Mutating a minibinder against a Pedobacter DUF6265 family protein

The target is a DUF6265 family protein from an unclassified Pedobacter, possibly one domain of it: MKKYLVFLAIGLSFQISAVAQNKSIKQFSFMLGTWDKKTEKGKLSETWVRTKDGLLGKSYKHSLKGDSILMETVVIKKIDNDFYFCVTGAQEDKTKMVKFKLISFEDKLLMFENKTHDFPQRIVYENKGRDNLFAWIWGVSNGKEGKLEFNYKRRK

Starting binder: MEESEEEKYRKRFVRNLKIALEQLEVLIEHVEEPAGGKDEKLQKLLEEAYEEMKILREMIERGDSIESLKEQYERVRPEVRKLINEYAAVKRKQ

Predicted structure:
Amino acid sequence: MKKYLVFLAIGLSFQISAVAQNKSIKQFSFMLGTWDKKTEKGKLSETWVRTKDGLLGKSYKHSLKGDSILMETVVIKKIDNDFYFCVTGAQEDKTKMVKFKLISFEDKLLMFENKTHDFPQRIVYENKGRDNLFAWIWGVSNGKEGKLEFNYKRRK
Amino acid sequence: MEESEEEKYRKRFVRNLKIALEQLEVLIEHVEEPAGGKDEKLQKLLEEAYEEMKILREMIERGDSIESLKEQYERVRPEVRKLINEYAAVKRKQ
């Protein structure tokens, strides 16, 4: 018996891997919208909108009196063949941009990593249904783990 | 003549530093309620982080040099990190 099927299986494996690495901005669609988390001192919010090249995110801290502070501006975009979570601070100063590379391959979980950053080293967004966005940040220093979790609700 | 380049740089630096302090406060608030007197180690770490932040806020208000502000910020960062790490450890044991 000749073993021609083994050759075909190897070829399909390489093709699938190449396709799996060409992700689209549609995998980020669950993040789109405005999201709120109530706190004792007010509210945290994030807004995510689609742009020509990816997504634009902005995070805010709101006081009980309704005053707001823009804390961070984020661009999610493709650089070469990979997506990056690019944080430039409140005024979008690209000379101070910190990039976190997308390292997850799951539809409901987006994990961005920068191993050289102090904290966080991972920024994660999880799709918990239409109206629920679970975010968490994580990092390790001297063998000690740090993690903080944020449960967001979609603003109607 | 209005502002020198050095004055413009200082204004941007101070504005960015104030925003960084607000971001650190968001992180601390995630531990503040559980640390409210029930876990002595977390409460101590919380107070130490807030104390270093208060010092930095006072230095900003009185117009201390950028170099001094950077040095104090580098004292704040590890205190907040210790707090976050201890909180995560306590949560894992619950």

All structures and binding outcomes here are computed predictions, not laboratory measurements.

1. Does E32→V, at a helix 1 glutamate that only grazes target K41, leave the binder's affinity intact? No, predicted affinity drops, and the starting binder remains the current lead. The valine just brushes target L148, and the binder shifts: its H30 leaves target F150 to hydrogen bond with T39, while its E22 reaches target M71. Giving up the aromatic contact may cost more than the new contacts return.

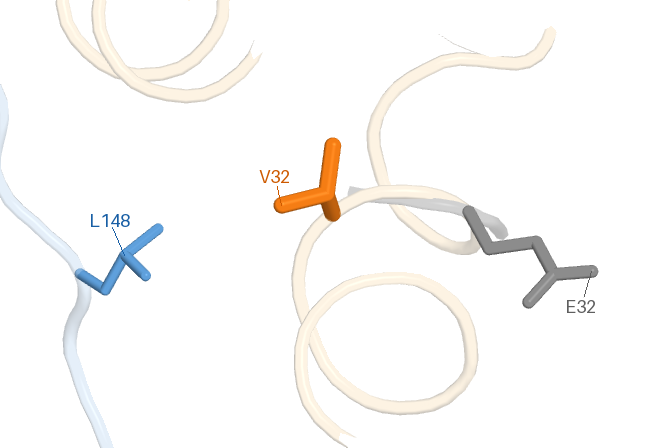
E32→V near target L148, with the old binder laid onto the new pose (old side chain gray, new one orange, target residues blue). Dashes in these pictures mark polar contacts in a single prediction; the discussion ignores those that don't recur across predictions.

2. Binder E29 in helix 1 forms salt bridges with target K41 and K61, and binder I84 in helix 3 rests against target F119, G146 and L148. How does E29→Y + I84→M alter recognition? Predicted recognition worsens sharply, and both mutations are dropped. No reliable binding pose emerges. Removing a charge beside the lysines or reshaping a hydrophobic contact could each be responsible.

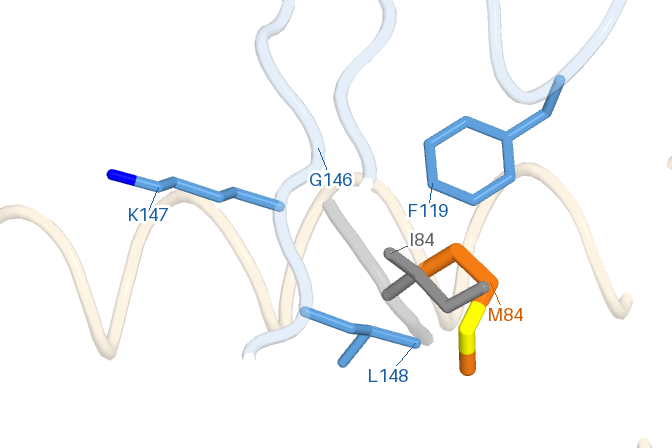
I84→M laid onto the earlier pose, beside target F119, G146 and L148.

3. Would R15→L + I84→K make binding worse or better, given that binder R15 in helix 1 skims target Q91 and binder I84 lies against target F119, G146 and L148? Far worse, by prediction, so the current lead stands. The binder cannot be placed with confidence. A charge on that hydrophobic patch is a plausible cause, though neither mutation is tested alone.

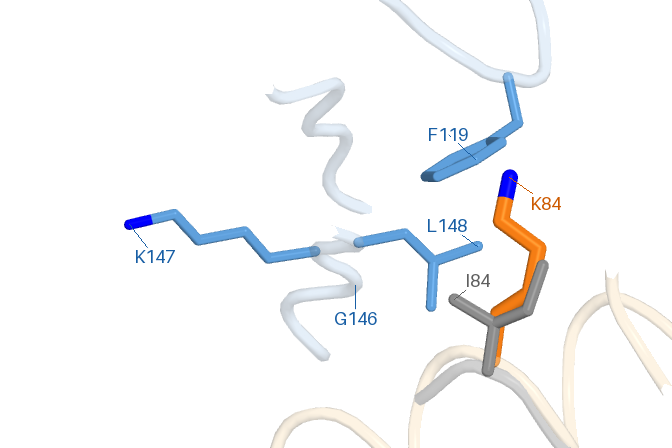
I84→K laid onto the earlier pose, beside target F119, G146 and L148.

4. For E29→D, which shortens the binder side chain bridging target K41 and K61, which way does binding move? Upward: predicted binding improves, and this design becomes the current lead. The aspartate gives up K61 but keeps the salt bridge to K41 and now nestles against that lysine. A shorter, less flexible acid may do better with one close partner than glutamate does reaching between both.

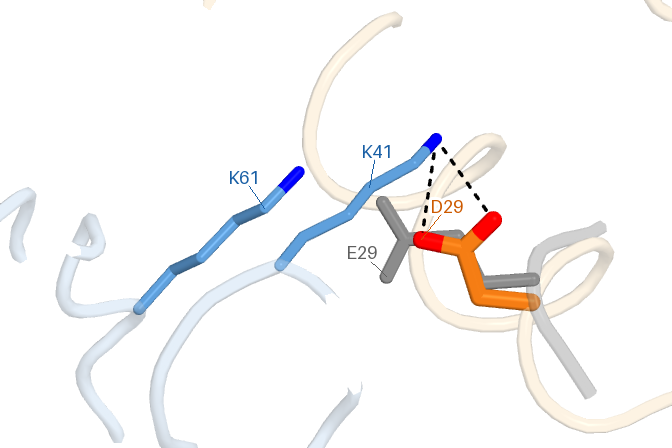
E29→D with target K41 and K61.

5. Binder Q23 in helix 1 leans on target M71 and hydrogen bonds to its backbone, while binder I84 covers target F119, G146 and L148. Does affinity survive Q23→E + I84→L? No, predicted affinity falls steeply, and the design is set aside. Binder E23 touches target M71 and E72, but loses the hydrogen bond and sits near E72's like charge. The leucine keeps F119 and L148 but misses G146. Repulsion and a looser fit may both contribute.

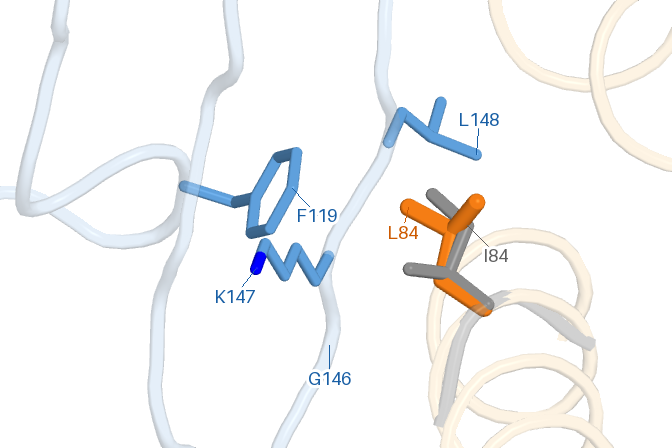
I84→L with target F119, G146 and L148.

6. What happens to recognition with R15→I + Y87→P, replacing an arginine that grazes target Q91 and a helix 3 tyrosine lying on target L148? Predicted recognition becomes much worse, and the current lead is unchanged. The complex has no dependable pose. Proline removes the aromatic ring and cannot donate a backbone hydrogen bond, so it may disrupt helix 3, although the isoleucine's share is unknown.

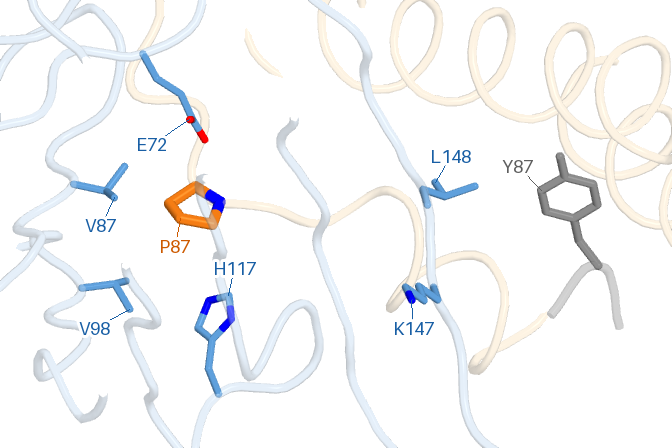
Y87→P laid onto the earlier pose, with target residues including K147 and L148.

7. Binder E22 in helix 1 forms a salt bridge with target K61 and contacts I69, while binder Y50 in helix 2 just reaches target K41. Should we expect E22→K + Y50→W to improve binding? No, expect a large decline, and the pair is not kept. The tryptophan still only brushes K41. The lysine keeps I69 but loses the bridge, and binder E25 loses its own to target K41. Binder E33 gains contacts with target T39 and the like-charged E40. Reversing the charge beside K61 seems the likeliest cause.

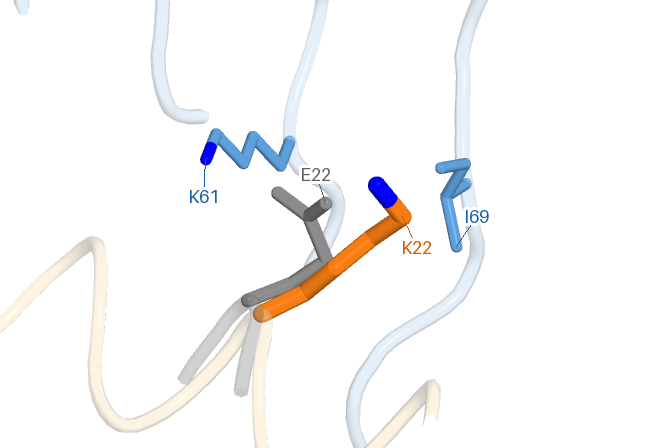
E22→K with target K61 and I69.

8. In which direction does I84→V move binding, trimming a carbon from the side chain seated on target F119, G146 and L148? Downward: predicted binding deteriorates, so isoleucine stays. Valine reaches the same residues. Elsewhere, binder I19 gains contact with target M71, and binder H30 parts from target K37. The patch seems to favor isoleucine's particular size and shape, consistent with the declines in designs carrying methionine, lysine or leucine here.

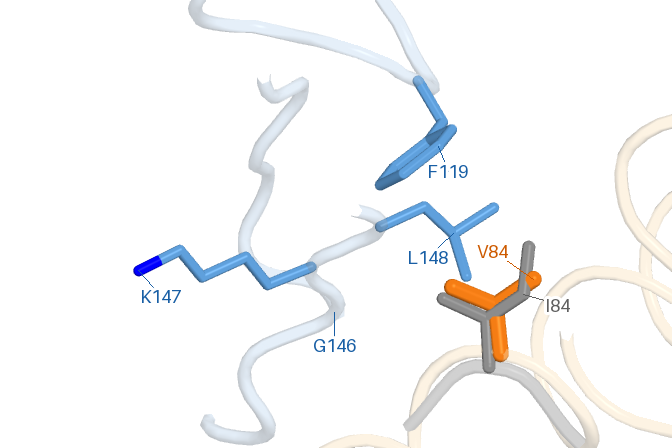
I84→V with target F119, G146 and L148.

9. Binder V31 in helix 1 has marginal contact with target L148, and binder R92 in helix 3 forms a salt bridge with target E145. Does V31→K + R92→W preserve affinity? No, predicted affinity drops heavily, and neither is carried forward. The lysine meets target E40, while the tryptophan finds no lasting partner. Binder V26 gains target F150, but binder D29 loses its bridge to target K41 and nears the like-charged E40, and binder R81 loses its hydrogen bond to target D118's backbone. Lost charge pairing on both helices probably contributes.

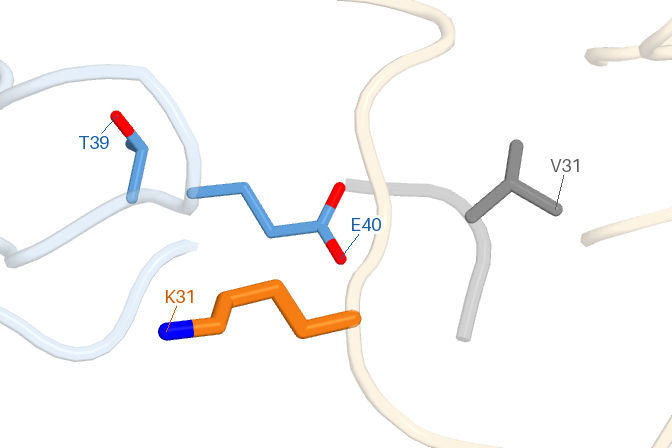
V31→K near target T39 and E40, with the old binder laid onto the new pose.

10. How does recognition respond to R15→K + E22→D, which keeps the charges of the residue skimming target Q91 and the one engaging target K61 and I69? Predicted recognition worsens, and the current lead stays. The lysine still only skims Q91. The aspartate retains the K61 salt bridge but no longer reaches I69, suggesting that binder position 22 needs length as well as charge, though that mutation is not isolated.

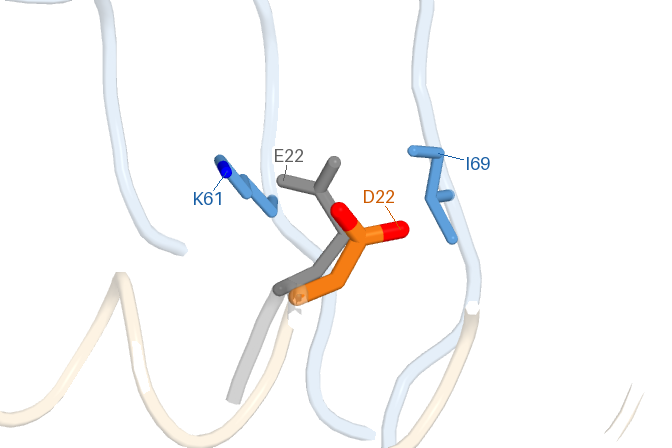
E22→D with target K61 and I69.

11. Binder N16 in helix 1 lightly touches target Q91 and K96, and binder E22 pairs with target K61 while resting on I69. Would N16→E + E22→W make a worse binder or a better one? A much worse one is predicted, and both are discarded. Binder E16 forms a salt bridge with target K96 but lies near the acidic D93. The tryptophan keeps I69 without the K61 bridge, and binder E25 loses its bridge to target K41. The same losses accompanied lysine at position 22, which points toward the missing acid.

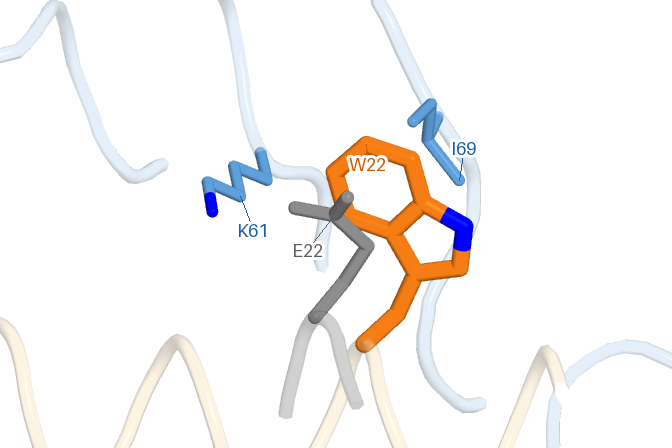
E22→W with target K61 and I69.

12. Which way does binding go with A88→L + R92→E in helix 3, where the alanine sits against target G146 and the arginine pairs with target E145? Steeply downward in the prediction, leaving the current lead in place. No trustworthy pose is found. Leucine may be too bulky so near the target's backbone, and glutamate may repel E145, but their effects cannot be separated.

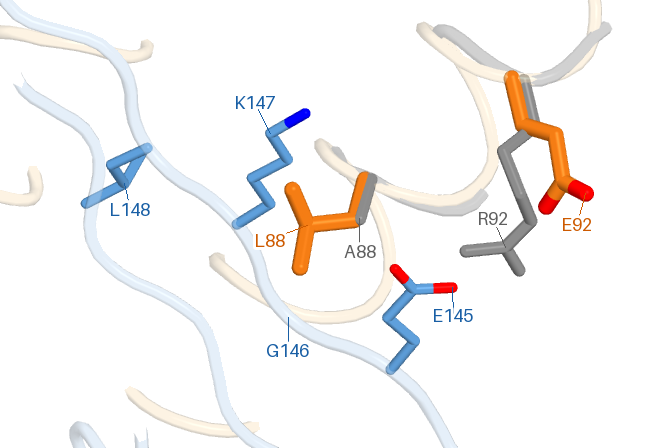
A88→L + R92→E laid onto the earlier pose, beside target E145, G146, K147 and L148.

13. In helix 1, binder I19 contacts target A90, and binder A20 has no consistent target partner. Does I19→V + A20→K leave affinity as it was? No, predicted affinity actually increases, making this the current lead. The valine touches both target M71 and A90, while the lysine remains unpartnered. Binder E33 now lies against target E40 and hydrogen bonds to its backbone, despite their like charges. The smaller valine may let the helix settle better, but neither mutation can be credited alone.

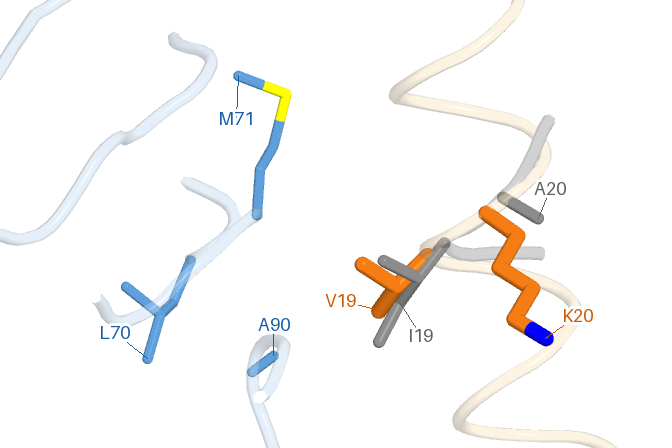
I19→V + A20→K with target L70, M71 and A90.

14. How does N16→A + Y50→W alter recognition, when the asparagine only grazes target Q91 and the tyrosine only grazes target K41? Predicted recognition improves, and this design becomes the current lead. The alanine fits against Q91, as binder R15 and V19 now do, and binder K20 gains a salt bridge with target E92. The tryptophan's contact with K41 stays faint. A small residue at position 16 may let helix 1 approach more closely, although the tryptophan could also contribute.

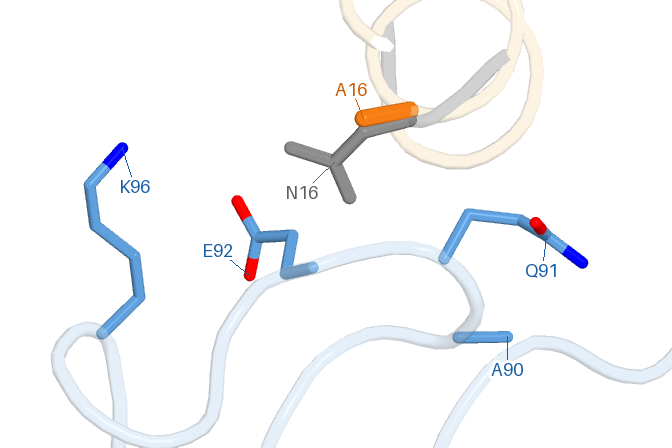
N16→A with target A90, Q91, E92 and K96.

15. Binder A16 rests on target Q91, and binder E33 in helix 1 hydrogen bonds to the backbone of target E40, close to its like charge. If we introduce A16→S + E33→T, should we expect improvement? No, expect a decline, so neither is kept. Serine still touches Q91. Threonine stays against E40, shedding the repulsion but also the hydrogen bond. Binder K20 and A88 settle against target E92 and G146 respectively, while binder H30 loses its hydrogen bond to target K37. The lost bonds may outweigh those gains.

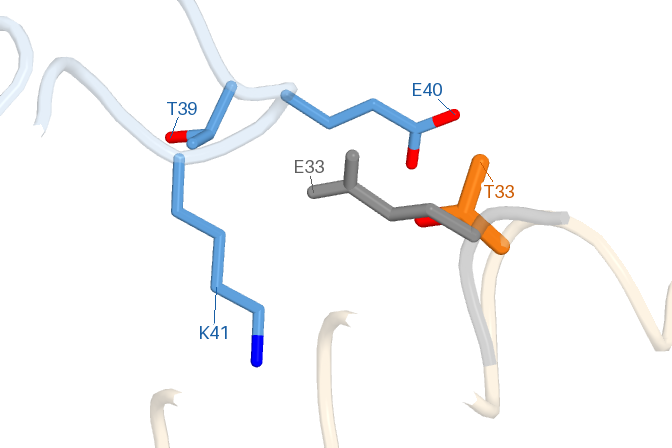
E33→T with target T39, E40 and K41.

The best overall is design 14, which carries N16→A + I19→V + A20→K + E29→D + Y50→W. It is predicted to bind far better than the starting binder, with a confidently modelled interface.

Final binder: MEESEEEKYRKRFVRALKVKLEQLEVLIDHVEEPAGGKDEKLQKLLEEAWEEMKILREMIERGDSIESLKEQYERVRPEVRKLINEYAAVKRKQ

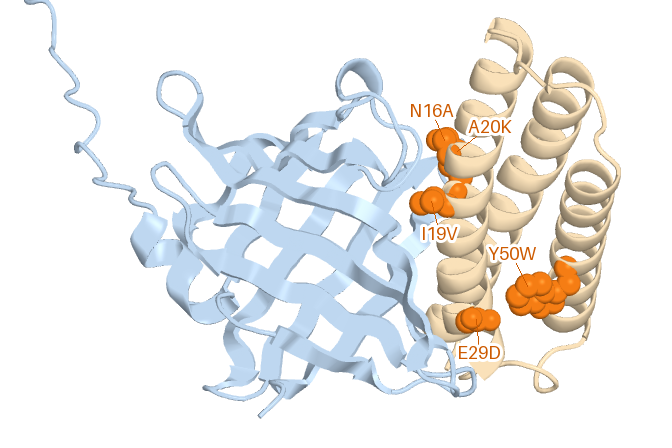
The final complex, with the target pale blue, the binder pale orange and the side chains that differ from the start as orange spheres.

What does this target want from a binder? Along binder helix 1, the predictions favor acids facing the target's lysines: glutamates at 22 and 25 for K61, and aspartate at 29 for K41. Binder V26 covers target L44 and M71, binder Q23 hydrogen bonds to target E72, and binder H30 meets target K37 and F150. Small nonpolar residues at 16 and 19, with lysine at 20, appear as a group to suit target M71, Q91 and E92.

Along helix 3, they favor isoleucine at 84 against target F119, G146 and L148, with binder Y87 also on L148. Basic side chains meet the target's acids: binder R77 and R81 pair with D118, binder K91 with E149, and binder R92 with E145. The predictions argue against valine at 32 or 84 and, less certainly because the mutations came in pairs, against other replacements at 84, shortening or removing the acid at 22, an acid at 23, proline at 87, bulk at 88 and losing the positive charge at 92.